# A nanobody against a Malus baccata LEA-2 domain protein

The target is a late embryogenesis abundant (LEA-2 subgroup) domain-containing protein from Malus baccata.

Target sequence: MDVQFGVKNTNFGHFKYGDGIVEFDYRGTKIGQTNVYEAHARALSTKKVDTSLYLSSNELKGNSQLASDISSGIILVTSTSRLEGKIHLIKVIEKRSAQLNCTMEIVLATQSVQNIVCK

Starting nanobody (VHH): EVQLVESGGGLVQPGGSLRLSCAASGRTSSIYKMAWFRQAPGQEREFVAGIRWSDGSTLYADSVRGRFTNSRDNSKNTLYLQMNSLRAEDTAVYYCAAAGEGGIVVVLGDDDSAYWGQGTLVTVSS

A model of the two together, with the target as the first chain:
């Protein structure tokens, strides 16, 4: 399942970030993770980051709430990440990190995301 | 919403001067910093000069330091760029940008990082 994030850069310099991980949790259980590859978000721009979510049934065996959510067709998932990088503005380099903490509904029939709420 | 309108562009000879203005309107209380960027044909948009709105501190690209001066008029919510000793390589469309506090934030979906004006053309030619 594909998920798109944005790295929003409100600095006057480019934000160049290295490889990182997005983790996905279901009701406190880690259900998957995916890579975010190094890239840059240009000054005063948002860089779109495409990633994929793969559900691991092994991590969810014995979870009775999952059976109910599957039958309803909607699973509530939390995504978290921390991107480490540097702001490059005129020969000045500043280390910065960015954090993702969003909750989203996954619609199983369409393999789509809805009702995204971020902190 | 913040709206930005640039003015003051035009044709000028090398060594000449121009003063650009960028008037901000709308929810201007959300503006923490403003900047000028420019884009020459076939090139990426590049930073020219920035100003932090609270204290007026300024930052300049090396290519314009000593020739360009950023300034502001808080009563008119207007950013100025005084351009002196203009050179042919300064020819570009000049854009004004305004941004809030925030730095780097990860979001879901598309979200604009800043408000941009439509640009004003500066041509330096003999």

Residues are numbered sequentially along each chain, without an antibody scheme. In the starting design, CDR3 pairs its backbone with target G6, K8 and T10, and lays hydrophobic side chains against target F5, F15, A98 and L100. CDR1, CDR2 and framework residues meet a patch formed by target F12, L89 and I90. The framework and the end of CDR3 cover the target from R42 to T46.

All structures and changes in binding described here are computed predictions rather than measurements. Each mutant is built on, and compared with, the template, meaning the best design up to that point. Edits always refer to the nanobody.

## The end of CDR3 and the CDR1 contact

D111S, late in CDR3, is predicted to be neutral, and the template stays as it is. Serine keeps the backbone hydrogen bond to target T46 but gives up the aspartate's salt bridge and packing with target K8. That charge pair seems to contribute little on balance.

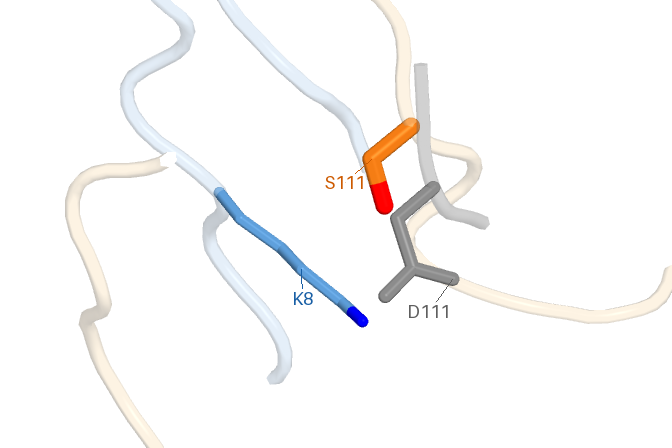
D111S beside target K8, with the old side chain in gray, the new one in orange and the target in blue. These views use one predicted model apiece and draw its polar contacts as dashes; the text counts only contacts that most of the models share.

K33F, in CDR1, is predicted to impair binding severely. The lysine lies against target F12 and hydrogen bonds to the backbone of target T10. Phenylalanine cannot donate that bond and its rigid ring may fit poorly, but the mutant yields no reliable complex in which to check this.

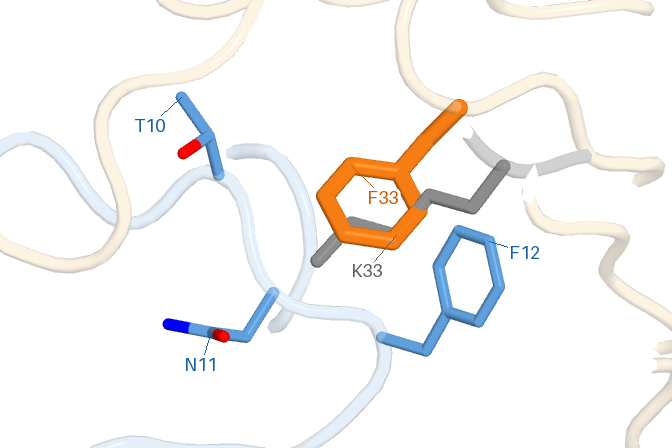
K33F with target T10, N11 and F12.

The CDR3 mutant V107T/S113V leaves predicted affinity about the same and is not kept. T107 preserves the backbone pairing with target G6, though not the valine's packing there. V113 loses the serine's hydrogen bonds to target S45 and T46 and adds a contact with target T10. These changes may be minor, or they may cancel.

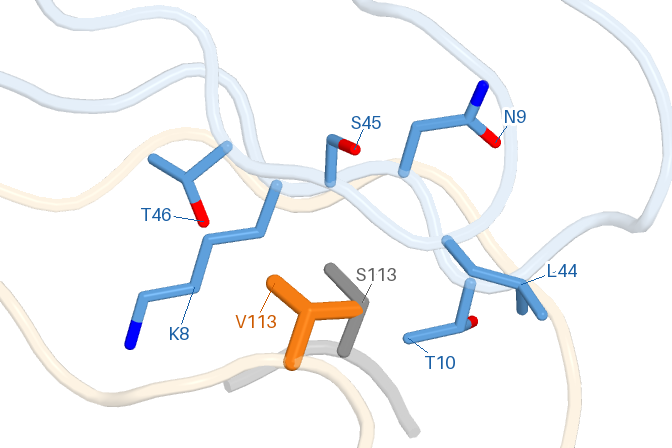
S113V among target K8, N9, T10, L44, S45 and T46.

## Around target T10 and F12

With I51L/G100S, predicted affinity decreases. In CDR2, either side chain at position 51 only grazes target F12. In CDR3, the glycine's marginal contact with target T10 gives way to a serine with no consistent partner. Such small contact changes do not explain the result.

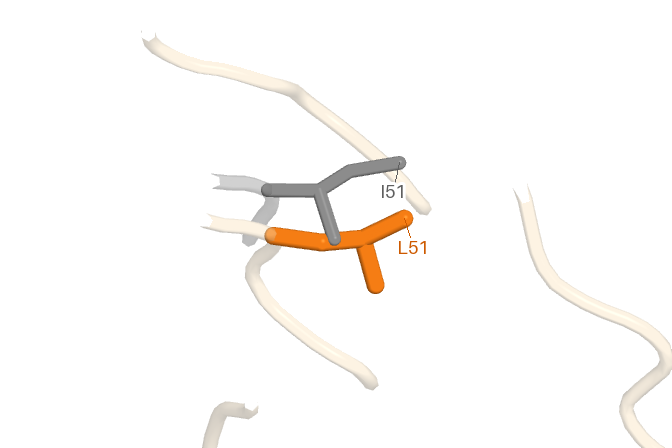
I51L, with no target residue near enough to be drawn.

G102F/G103Y/V107S comes out behind in the prediction. F102 reaches target N11 and F12, Y103 adds packing and a hydrogen bond with target K8, and S107 stays paired with target G6. Elsewhere, binder E44 loses its salt bridge to target R42, and binder I104 leaves target N9. Replacing the glycines may strain CDR3 more than the new contacts repay, although no edit is isolated.

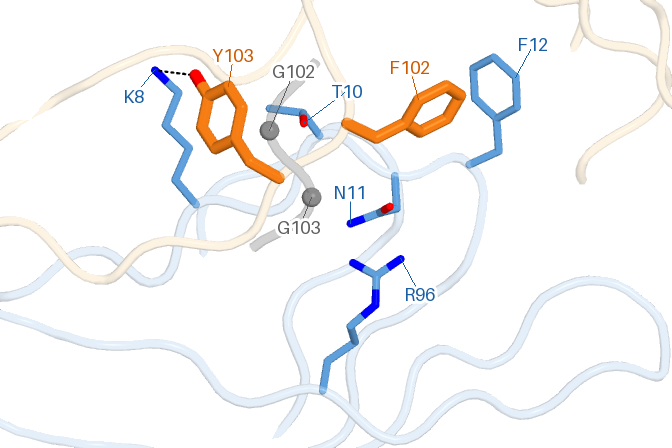
G103Y and G102F with target K8, T10, N11, F12 and R96.

K33W is predicted to be strongly deleterious. As with phenylalanine, no dependable bound arrangement emerges. The two mutants together suggest that the space beside target T10 and F12 accepts a flexible lysine but not a broad aromatic ring.

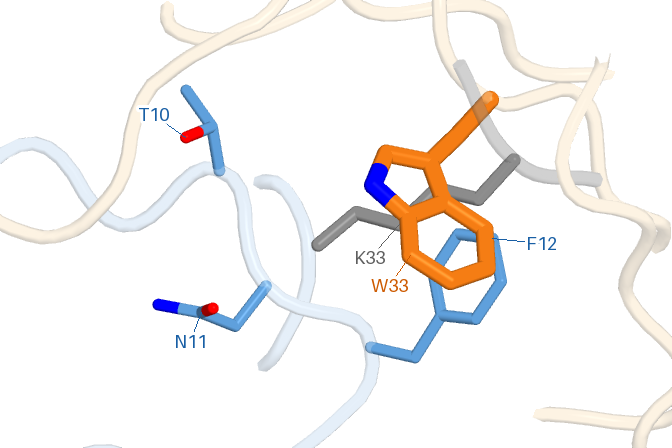
K33W next to target T10, N11 and F12.

For G100Q/G103F/G109L, predicted affinity is far lower. In the template, G103 hydrogen bonds to target T10, G100 brushes the same residue, and G109 lies at the edge of target Q4 and G6. The mutant cannot be placed with confidence. Losing so much glycine flexibility could keep CDR3 from taking its bound shape, but the responsible edit is unknown.

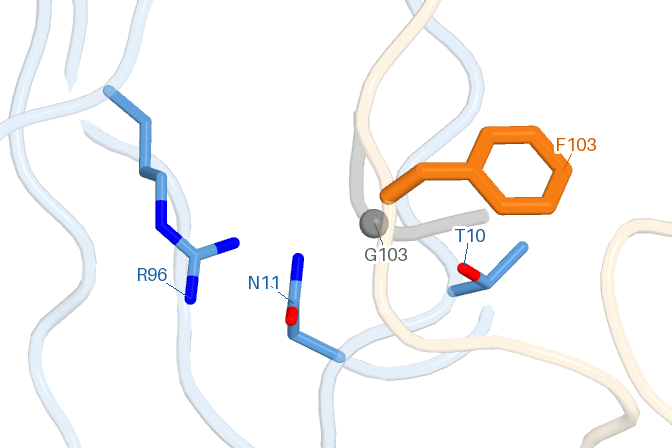
G103F with target T10, N11 and R96.

K33P/I104A/V107T is predicted to improve binding and becomes the template. P33 keeps the contact with target F12 without the lysine's hydrogen bond, so that bond appears dispensable. A104 still touches target F15 but no longer reaches target N9, I87 or A98, while T107 retains the contacts with target G6.

Around these edits, binder G100, E101 and V106 gain backbone hydrogen bonds to target T10, K8 and Q99, respectively. Binder D111 and D112 lose theirs to target T46 and K8, and binder L59 parts from target I90. A smaller residue at 104 may let CDR3 settle closer to the target strands, though the credit belongs to the three edits jointly.

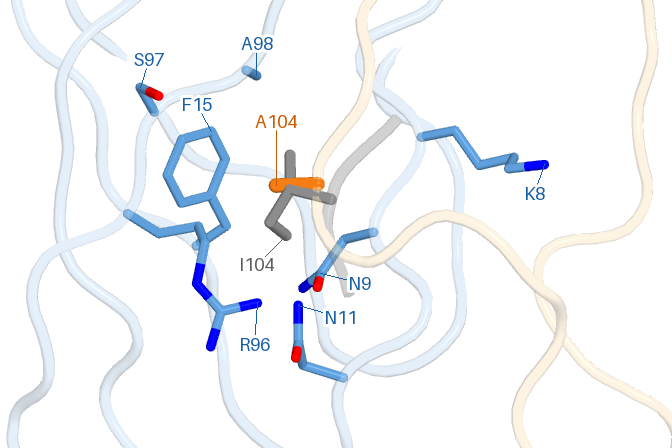
I104A amid target K8, N9, N11, F15 and A98.

## CDR3 along the target strands, with CDR2 alongside

G103T/V106F/L108F is predicted to be deleterious. F106 extends to target V7, V22, V36 and S81, and F108 adds target L100 and M104. T103 keeps the backbone pairing with target T10. However, the backbone bonds from binder 106 to target Q99 and from binder E101 to target K8 disappear, even as those of binder D111 and D112 return. Wider hydrophobic contact may not make up for an altered backbone fit or the loss of G103.

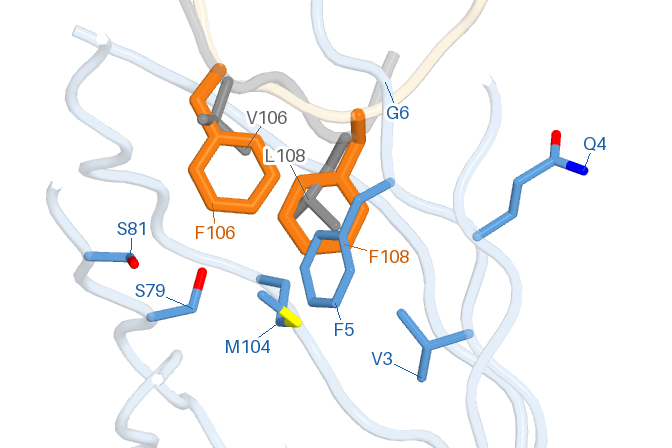
V106F and L108F with target V3, F5, S79, S81 and M104.

Predicted affinity decreases sharply with E101N/A104I/S113T. In the template, these positions contact target K8, target F15 and target L44 to T46, respectively, but the mutant gives no trustworthy structure for comparison. Isoleucine at 104 is accommodated in the starting design, as is a branched valine at 113 in an earlier mutant, so simple bulk is not a clear explanation.

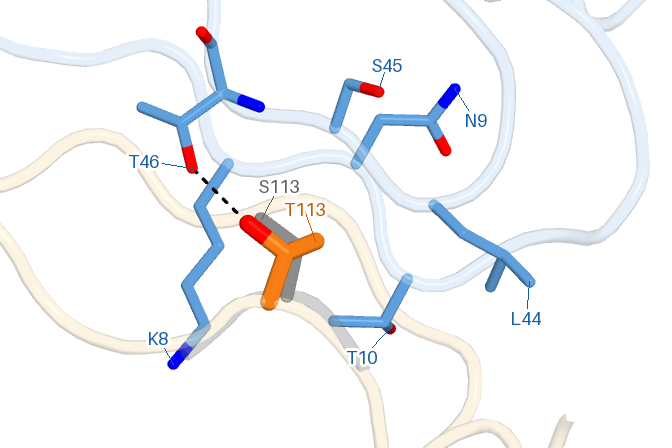
S113T between target K8 to T10 and target L44 to T46.

W53V/G100L comes out ahead in the prediction, and both edits enter the template. CDR2 position 53 has no lasting target contact before or after, and binder L100 makes the same backbone hydrogen bond to target T10 as the glycine. The gains lie further along CDR3: D111 recovers its bond to target T46, while S113 bonds to the backbone of target N9 and touches target T10. Either edit may act indirectly, through loop shape.

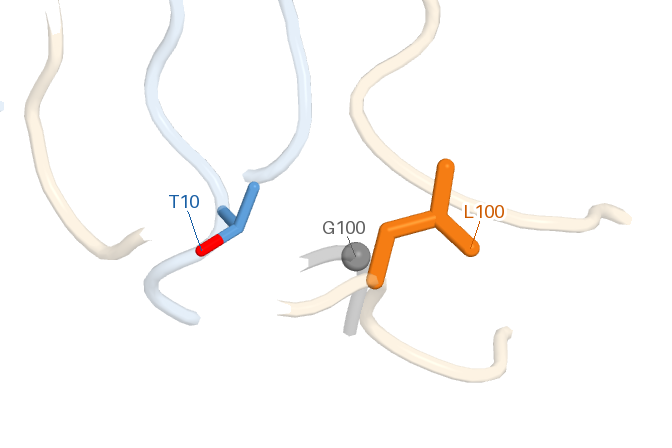
G100L beside target T10.

G103S is predicted to impair binding greatly. Serine keeps the backbone bonds to target T10 and adds one to target N11, but binder D111 loses its salt bridge to target K8, and binder S113 withdraws from target N9 and T10. Since the earlier loss of that salt bridge is neutral, a broader change in the loop seems the likelier cause. Every mutant replacing G103 falls behind, which suggests a backbone geometry best suited to glycine.

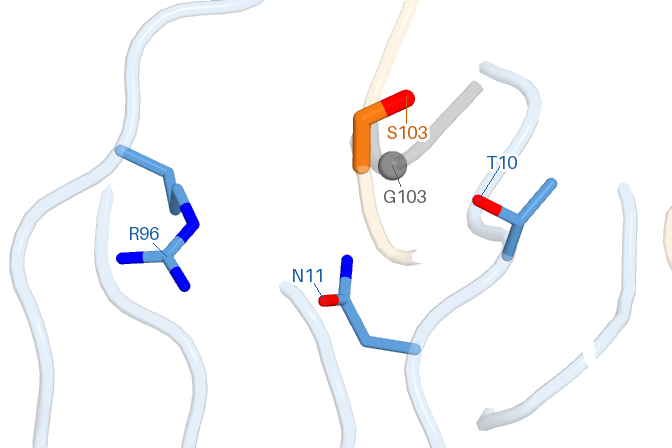
G103S with target T10, N11 and R96.

R52D, in CDR2, gives a much lower predicted affinity. The long arginine rests against target V92, whereas the short, oppositely charged aspartate finds no stable partner. Binder G103 and V106 also lose their backbone pairing with target T10 and Q99. R52 may therefore help hold the neighbouring CDR3 in position.

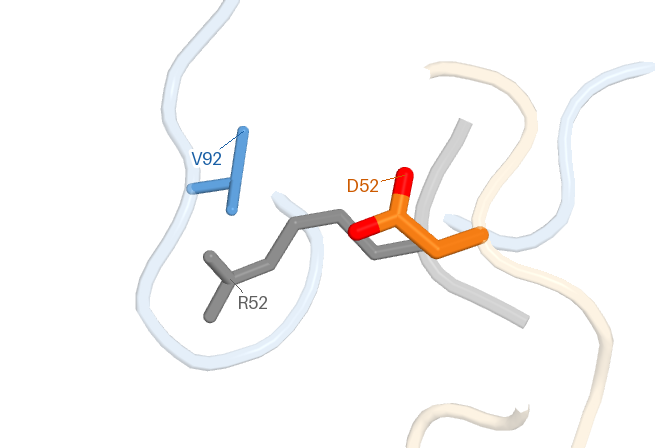
R52D and target V92.

L108I is predicted to be beneficial and is carried forward. Both isomers contact target F5, C102 and I116, and the only loss elsewhere is the contact of binder S113 with target T10, so the contacts do not account for the gain. Isoleucine branches at the β carbon and tends to favor extended backbones, which could suit this strand-like part of CDR3 while keeping it hydrophobic.

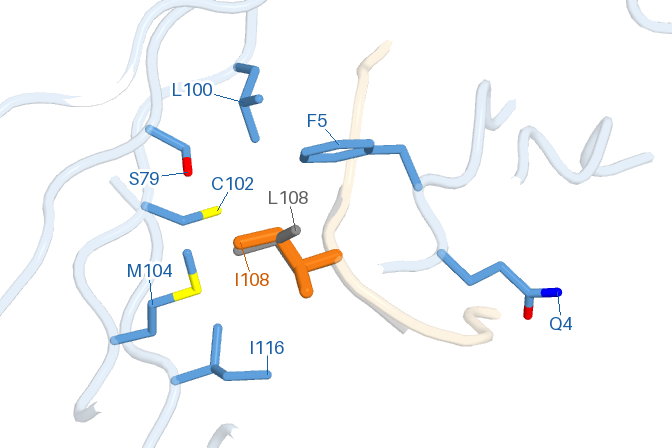
L108I among target F5, L100, C102, M104 and I116.

## Beside target G6 and the F12 patch

A99E/T107V falls far behind in the prediction. The small A99 sits just within reach of target T10, F12 and L44, and glutamate brings a charge against the F12 ring. V107 stays paired with target G6 but lacks the threonine's side-chain hydrogen bond to it. Binder L100, D112 and S113 lose contacts with target T10, K8 and L44, despite new CDR2 contacts with target V92 and E94. Valine at 107 is tolerated earlier, making the glutamate the likelier cause, though it is not tested alone.

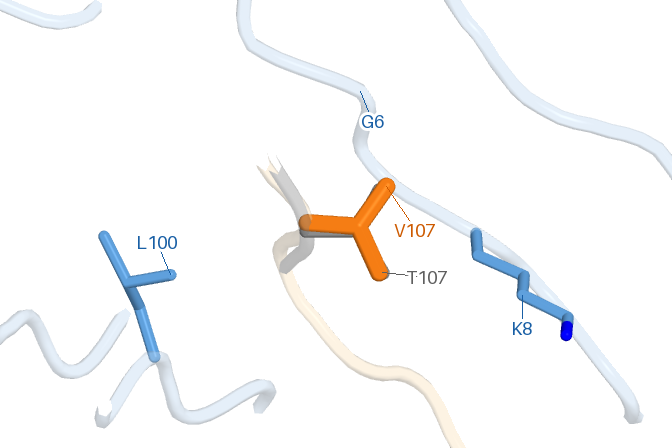
T107V with target G6, K8 and L100.

P33R/A35I/V106H is predicted to be highly deleterious. In the template, P33 and A35 lie against target F12, and V106 sits among target L83, A98, Q99 and L100. The mutant has no credible modelled complex. Crowding at target F12 and a polar histidine on a largely nonpolar surface are both plausible causes.

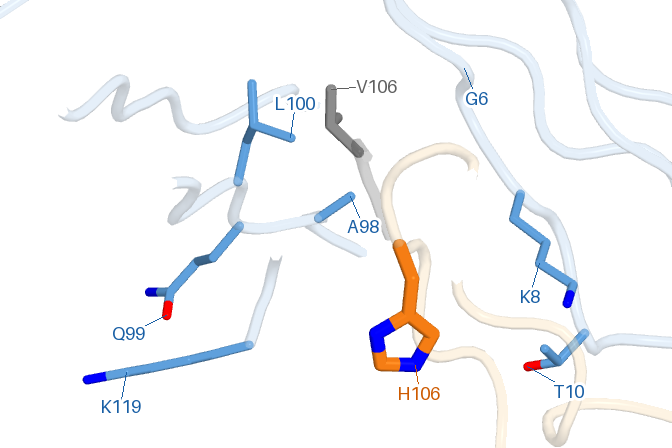
V106H with target G6, K8, A98, Q99 and L100.

With T107F, predicted affinity decreases steeply. The ring spreads over target G6, K8 and T46, but the hydroxyl's bond to the target G6 backbone is gone. Binder G109 also loses its pairing with target Q4, and binder D111 its bond to target T46. Given that valine also lacks a hydroxyl, the ring's bulk is the more probable problem, perhaps displacing the following stretch of CDR3.

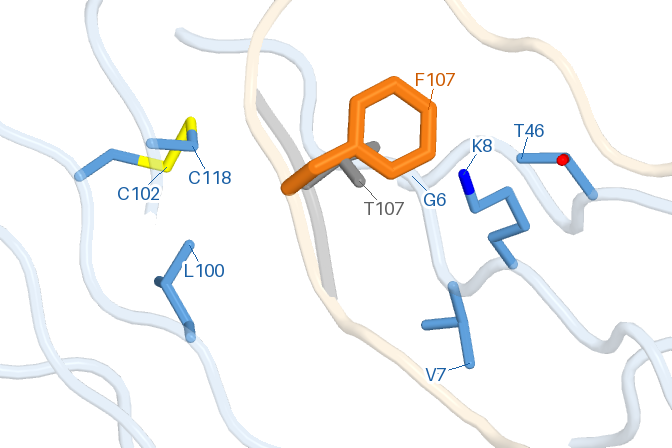
T107F near target G6, V7, K8 and T46.

G50L, in CDR2, is predicted to impair binding severely. Glycine hardly reaches target F12, whereas leucine presses against it, and binder A99 now does too. No lost contact explains the outcome. The glycine may simply leave the room that the target's ring needs to sit well against the nanobody.

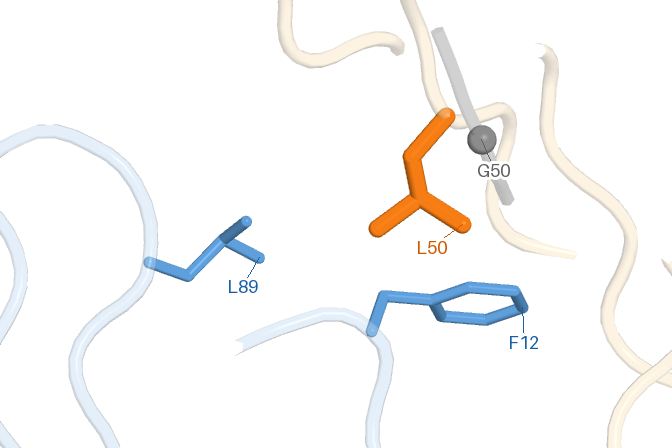
G50L with target F12 and L89.

## The whole interface

The best design carries K33P/W53V/G100L/I104A/V107T/L108I. Its predicted affinity is far higher than that of the starting nanobody, and its interface is modelled with moderate confidence.

Final sequence: EVQLVESGGGLVQPGGSLRLSCAASGRTSSIYPMAWFRQAPGQEREFVAGIRVSDGSTLYADSVRGRFTNSRDNSKNTLYLQMNSLRAEDTAVYYCAAALEGGAVVTIGDDDSAYWGQGTLVTVSS

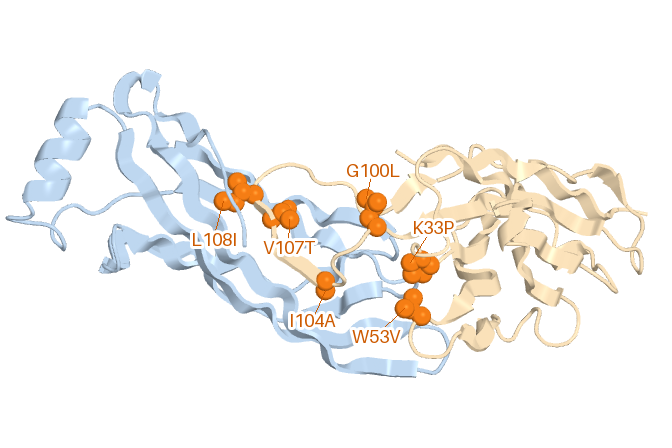
The final complex, with the target in pale blue, the binder in pale orange and side chains that differ from the start as orange spheres.

The predictions favor a CDR3 that joins the target's strands through its backbone. Binder G103, V105, T107 and G109 pair with target T10, K8, G6 and Q4, and binder V106 pairs with target Q99. The preferred side chains are modest in size: glycine at 103, alanine at 104 against target F15, valine at 106, threonine at 107, and isoleucine at 108 against target F5, C102 and I116. Of the retained edits, only L108I is shown to help on its own.

Around target F12, the predictions favor compact binder residues (P33, A35, G50 and A99) beside the framework aromatics F37 and F47. Binder F37, S113, A114 and W116 cover target L44, and arginine is strongly preferred to aspartate at binder position 52. Binder E44, D62 and D111 form salt bridges with target R42, K91 and K8, although the D111 bridge appears dispensable in the starting design.

The changes to avoid, by these predictions, are aromatic rings at binder 33 or 107, bulk at 50, replacement of G103 and probably a charge at 99. Several mutants add side-chain contacts and still fall behind, so keeping the backbone pairing and leaving room for target F12 appear to matter more than enlarging the contact surface.